A protein surface that sets aromatic rings among arginines and histidines poses two chemical problems at once. A partner has to cover the rings without stranding the polar groups beside them, since any group deprived of water needs something in return. Here such a surface lies on the helices and loops of a peptidase C39-like domain-containing protein from Kurthia, and the partner is a helical minibinder of 72 residues.

The target sequence is: MSELRLTARNQHDSTVRQSYRASACGPTAVATILDYYEIQNISINQLYNELHCTSIGLPSRFLIHFSKRILGFPWQIQRIKLFQALHEIQCKRPVLLKFDRYFTFKFWRKSYFSYHWTVLVGYEWQRDSLHLIVEDLGTPSRASRRHIIPYKPHEHALTFVQFTPLLVSKK

The starting binder is: GEEERKKRLREEAIYLKEALDFLEGFLKDLKEKMDEKGENASQQDKDMYKAAQELYKEKMKEYKETLEKIAQ

Computed backbone of the complex, before any changes:
Amino acid sequence: MSELRLTARNQHDSTVRQSYRASACGPTAVATILDYYEIQNISINQLYNELHCTSIGLPSRFLIHFSKRILGFPWQIQRIKLFQALHEIQCKRPVLLKFDRYFTFKFWRKSYFSYHWTVLVGYEWQRDSLHLIVEDLGTPSRASRRHIIPYKPHEHALTFVQFTPLLVSKK
Amino acid sequence: GEEERKKRLREEAIYLKEALDFLEGFLKDLKEKMDEKGENASQQDKDMYKAAQELYKEKMKEYKETLEKIAQ
């Protein structure tokens, strides 16, 4: 079992522009990772604009491309596979995790949006079944909550994005 | 000062131009995907295409306004 200590932001926080809230999960996930590393306090509103988030969500191509532009050279931001993501968690680095398509979030009592970005903060084995631990980044009625989700049933709907600050001086 | 203001505007214009070029490529790729699928194109892709088109128009307006401010 590996699980990070991390406080997730809420995409429905009162400081987030009301027109952004329903589609702000991508910007909120990025903000949460930046908070984890104690990097510049960037608002969800600023990230929504600078990542060029659409009114129905943030495509992974947008998130990757524009996050590289905003954060620059000392960051490695790229799509990765499951075992790379588990390695990032072992190294105490959270991973961005998108649930794609018609994944219905029924276990979160949500059934809207084609995309939902979360933050992968841990994993555990329940017997021989891998489970992912994610922050859902909030709902209109509550702050972010952690969910333990079996990997296998959802494996074809997941996109993992590495968000790793690089230490230039360690080379 | 005036040089700092123009520097910020030029940097904004560059970023907006990069965003417009990226959005144009994204829209082209998504359109091709949807055309290949025909009737089987997902509602998710159709909704994203429309949303990205609206975003492109908004960013183009911002880009033109920024260029006008640079020119005074």

Every structure and outcome below is a computed prediction, and none has been tested by experiment. Each step makes replacements in the template, meaning the best design so far, and is judged against it.

## Step 1: L23D+F26Q+L55M

On the binder's first helix, L23 touches target F62, and F26 covers target P59, R61 and F62. L55, on the second helix, meets target H52.

Predicted binding after these replacements is greatly reduced, and no reliable pose emerges. Polar groups probably make poor cover for the F62 ring, though no single replacement can be blamed. The template stays.

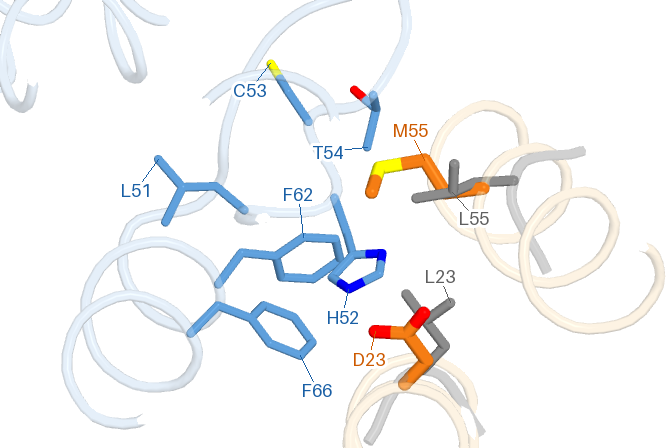
L55M and L23D, overlaid on the template's pose near target H52, F62 and F66, with old side chains gray, new ones orange and target residues blue. Throughout, dashed lines are the polar contacts of just the one model drawn; a bond that most other predictions lack is treated as absent in the text.

## Step 2: A19I+D29Q

Binder A19 rests against target H52 and F66, while binder D29 forms a salt bridge with target R61.

Modelled binding deteriorates sharply, leaving the binder's placement uncertain. Isoleucine may crowd a space suited to a methyl group, and glutamine gives up the charge that complements arginine. Neither is kept.

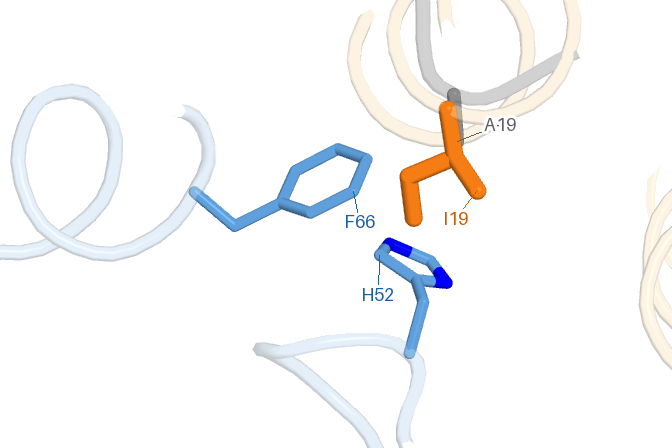
A19I, overlaid on the template's pose beside target H52 and F66.

## Step 3: E18L+F26Y

Binder E18 pairs with the charge of target R69, and binder F26 lies over target P59, R61 and F62.

Following these replacements, predicted binding is much weaker, with no dependable complex. Leucine cannot form the salt bridge, and tyrosine adds a hydroxyl that may lack a partner. The template is unchanged.

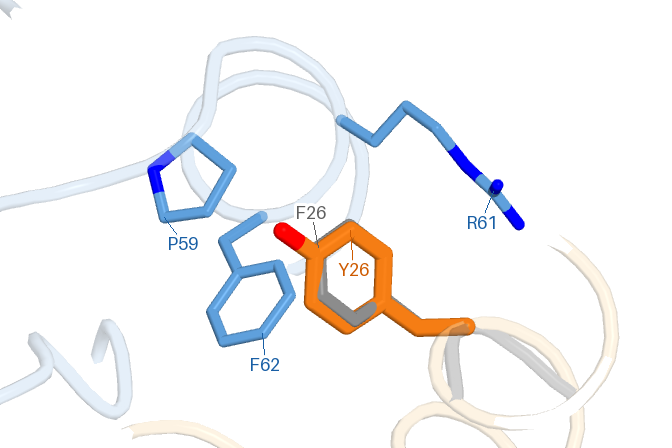
F26Y, overlaid on the template's pose against target P59, R61 and F62.

## Step 4: F26Y+A51V

The same binder ring is replaced, this time along with A51, a second-helix residue touching target I56.

The computed outcome is a large loss, without a settled pose, and the pair is dropped. Both replacements add bulk where the fit may already be close. Tyrosine has not been tried alone, so its own cost remains unknown.

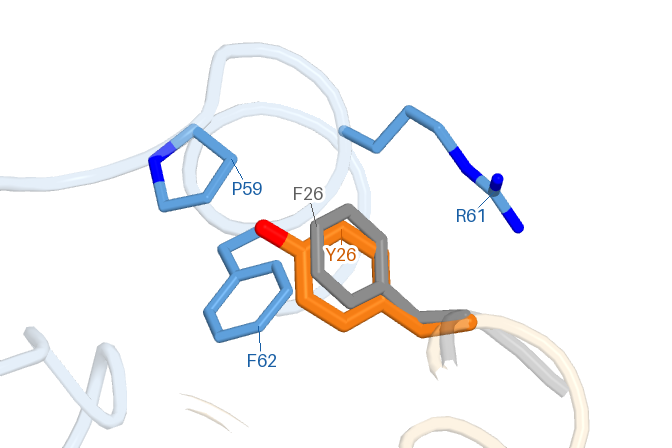
F26Y, overlaid on the template's pose with target P59, R61 and F62.

## Step 5: F22N+M48I+K59M

Binder F22 nestles among target R61, F62, H65 and F66, and binder M48 reaches target I56, P59 and Y115. Binder K59 hydrogen-bonds to target N49 and H52.

Against the template, these replacements greatly lower predicted affinity, and no convincing arrangement is found. Losing a central ring, shortening the methionine or removing the lysine's hydrogen bonds could each contribute. All are discarded.

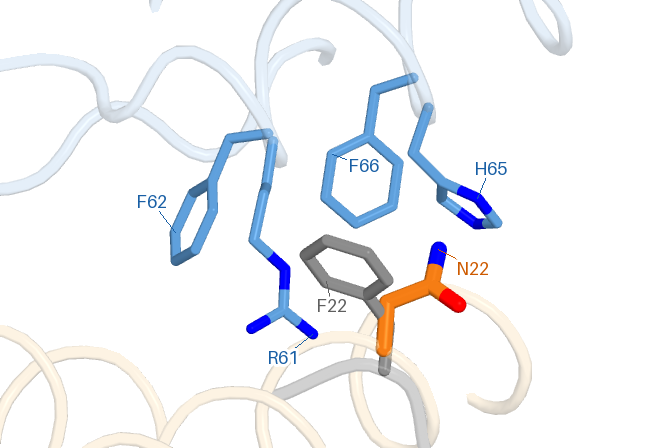
F22N, overlaid on the template's pose among target R61, F62, H65 and F66.

## Step 6: E18Q+F22N

Binder E18 supplies the salt bridge to target R69. One helical turn along, F22 sits in the target's aromatic cluster.

Expected binding after this pair is far poorer, and the pose is unresolved. Amides can hydrogen-bond, but probably substitute poorly for a full charge or a broad nonpolar face. The template stands.

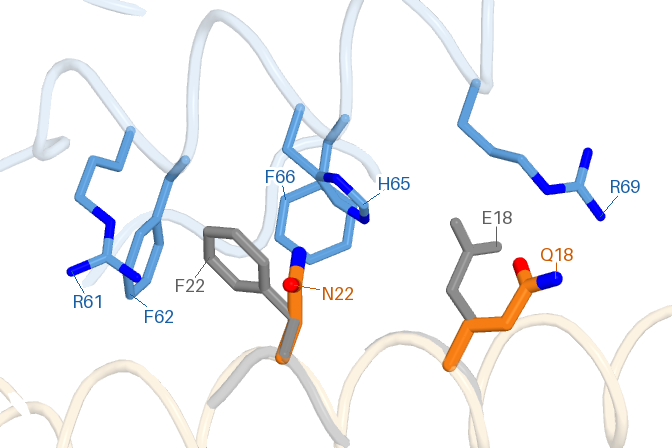
F22N and E18Q, overlaid on the template's pose near target F62, H65, F66 and R69.

## Step 7: F22H+Q43Y+Q44S

Besides F22 in the aromatic cluster, this step alters binder Q43, which has no steady target contact, and Q44. The latter touches target R101 and S114 and hydrogen-bonds to the R101 backbone.

Predicted binding deteriorates steeply, with no trustworthy pose. Histidine keeps a ring, but a smaller, more polar one, and serine may be too short to reach R101. Nothing carries forward.

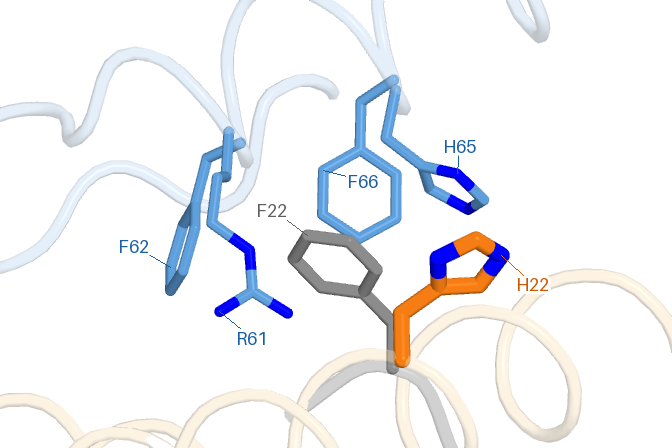
F22H, overlaid on the template's pose among target R61, F62, H65 and F66.

## Step 8: E18D+F26L+L55F

Binder E18 pairs with target R69, F26 covers the patch around target F62, and L55 leans on target H52.

Following these replacements, modelled binding is greatly reduced and the binder has no well-defined position. Each preserves charge or hydrophobicity, which suggests that reach and shape also matter. The template remains.

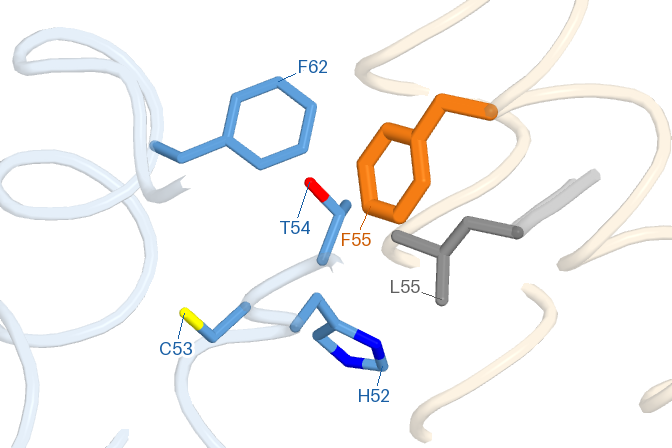
L55F, shown with target H52, C53, T54 and F62.

## Step 9: S42I+D47Y+L55H

Binder S42 lies in a loop and makes no steady target contact. Binder D47 only grazes target I56, and L55 sits against target H52.

The predicted outcome for engagement is an improvement, and this variant becomes the template. H55 keeps the contact with H52 and adds a hydrogen bond, Y47 meets target Y112, and I42 finds no steady partner. Binder Q44 and M48 gain contact with target F113. Binder Y15 trades its hydrogen bond to the target E50 backbone for a backbone hydrogen bond involving R69, and both Y15 and A19 leave H52.

Histidine plausibly suits position 55 because it offers a polar neighbour both a flat face and a hydrogen bond, although the gain belongs to the replacements jointly.

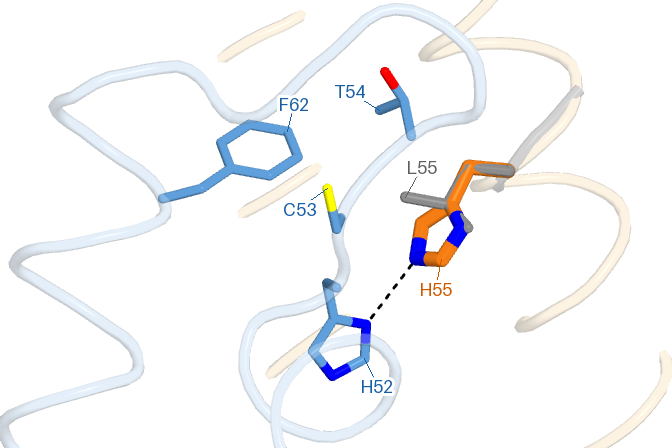
L55H, shown with target H52, C53, T54 and F62.

## Step 10: I42S+M48I

Binder I42 has no steady partner, whereas M48 lies against target I56, P59 and F113.

With the new template as baseline, this pair lowers predicted affinity greatly and is set aside. The binder moves, with I48 on target F83 and W125 and S42 brushing target D128. Serine was compatible with the original site in the starting design, so suspicion leans toward the shorter, branched isoleucine at 48, without proof.

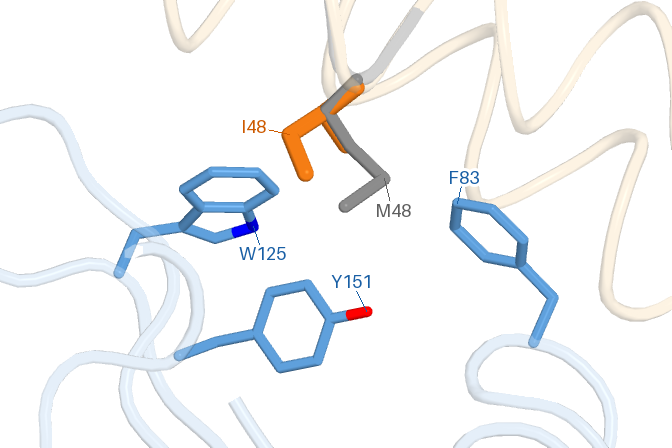
M48I near target F83, W125 and Y151, with the template overlaid on the variant.

## Step 11: A19L+F26L+Y47W

Binder A19 touches target F66, F26 spans target P59, R61 and F62, and Y47 meets target Y112.

Computed binding after these replacements is much reduced. The binder relocates: L19 meets target Q84 and H87, L26 meets F83, and W47 skims K152. Extra bulk at 19 and a missing ring at 26 may spoil the original fit. The template holds.

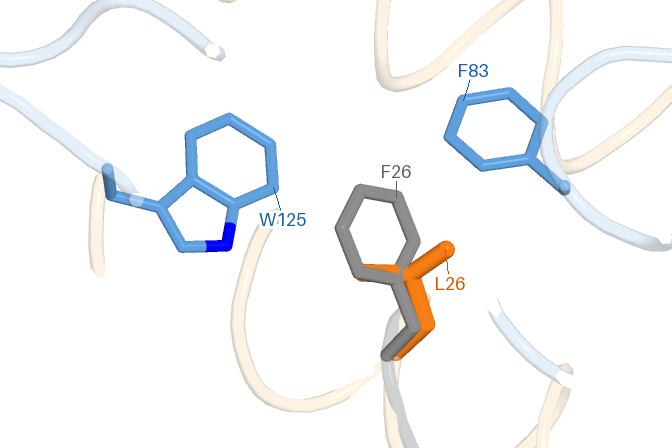
F26L near target F83 and W125, with the template overlaid on the variant.

## Step 12: L23F+K59E

Binder L23 contacts target F62, and binder K59 lies along target H52.

Predicted binding deteriorates greatly, and no credible pose results. Phenylalanine may be too large for position 23, while glutamate shortens the side chain at 59 and reverses its charge. Neither is adopted.

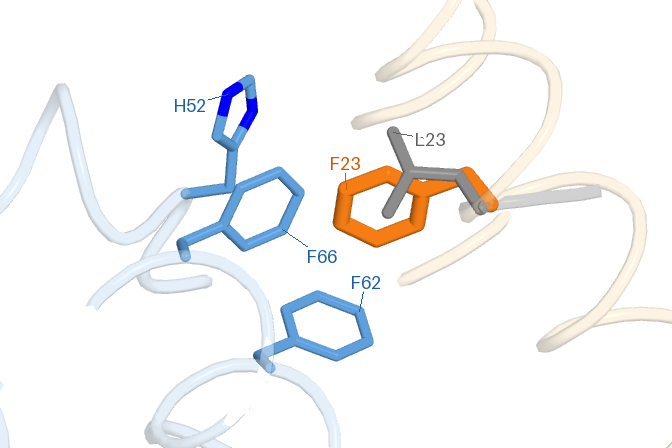
L23F, overlaid on the template's pose near target H52, F62 and F66.

## Step 13: L23E+A51Y

Binder L23 and A51 make nonpolar contacts with target F62 and I56, respectively.

Following these replacements, expected binding is far weaker, so the template stays. In an altered pose, E23 has no steady partner, while Y51 touches target F62 and F66 and hydrogen-bonds to H65. The original arrangement probably cannot accommodate the charge, the large ring, or both.

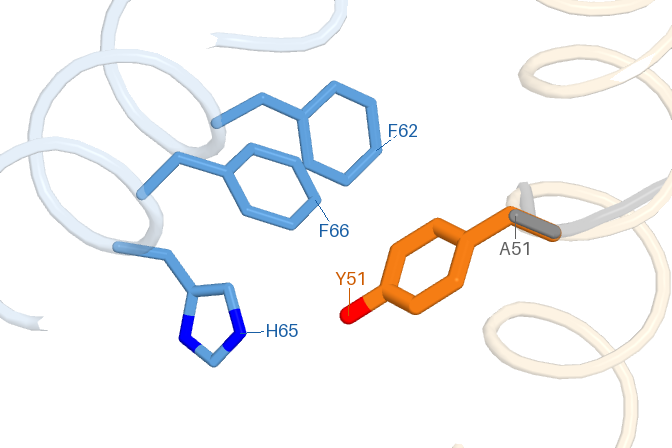
A51Y near target F62, H65 and F66, with the template overlaid on the variant.

## Step 14: F26L+Q44A

Binder F26 covers target P59, R61 and F62, and Q44 now rests on target R101 and F113.

The modelled outcome is a heavy loss, and the pair is rejected. L26 again lands on target F83 in a different pose, and A44 has no lasting contact. Trimming both side chains may leave too little to anchor the binder at its site.

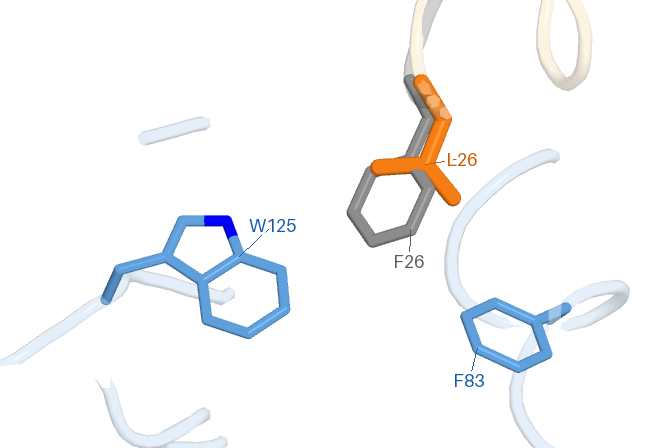
F26L beside target F83 and W125, with the template overlaid on the variant.

## Step 15: L23V+Y47S

Binder L23 sits against target F62, and Y47 against target Y112.

Relative to the template, this pair raises predicted affinity and is carried forward. V23 still touches F62, S47 just reaches target I56, and binder Q44 and M48 lose contact with target F113. The contacts do not explain the gain. A compact nonpolar residue may fit better at 23, but its effect is not isolated.

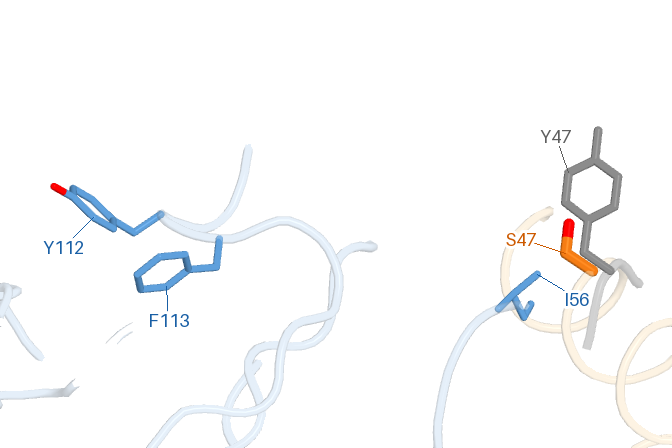
Y47S, shown with target I56, Y112 and F113.

## What the site asks of a binder

The best design comes from step 15 and differs from the start by L23V+S42I+D47S+L55H. It is predicted to bind far better, with a confidently modelled interface in which binder I42 now touches target Y102.

Its sequence is: GEEERKKRLREEAIYLKEALDFVEGFLKDLKEKMDEKGENAIQQDKSMYKAAQEHYKEKMKEYKETLEKIAQ

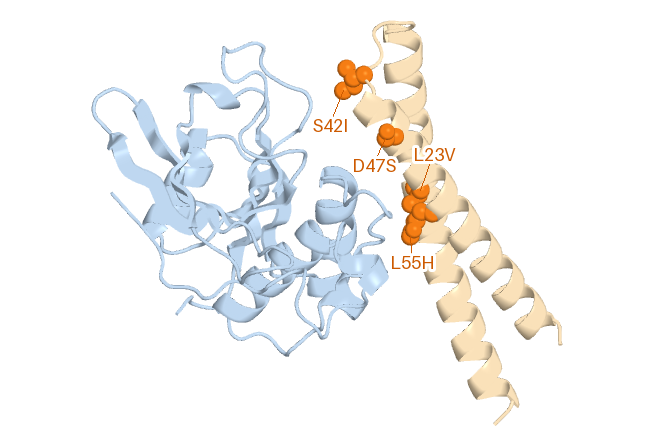
The final complex, with the target pale blue, the binder pale orange and side chains that differ from the start as orange spheres.

Because replacements always came in groups, the lessons for single positions are inferences. The predictions favor a nonpolar core on the binder's first helix: phenylalanines at 22 and 26 around target F62, a compact aliphatic residue at 23, and alanine at 19 against target F66. At its edges, binder E18 and D29 answer the charges of target R69 and R61, with binder Y15 also engaging R69.

On the second helix, they favor M48 across target I56, P59 and Y115, a small A51 against I56, and Q44 beside Y115. Target H52 is met by binder K59 and a hydrogen-bonding H55. Position 47 needs no large ring.

The predictions argue against charge or extra bulk at binder position 23, enlarging either alanine, shortening M48, disturbing the salt bridges, and exchanging either core phenylalanine, even for a close chemical relative.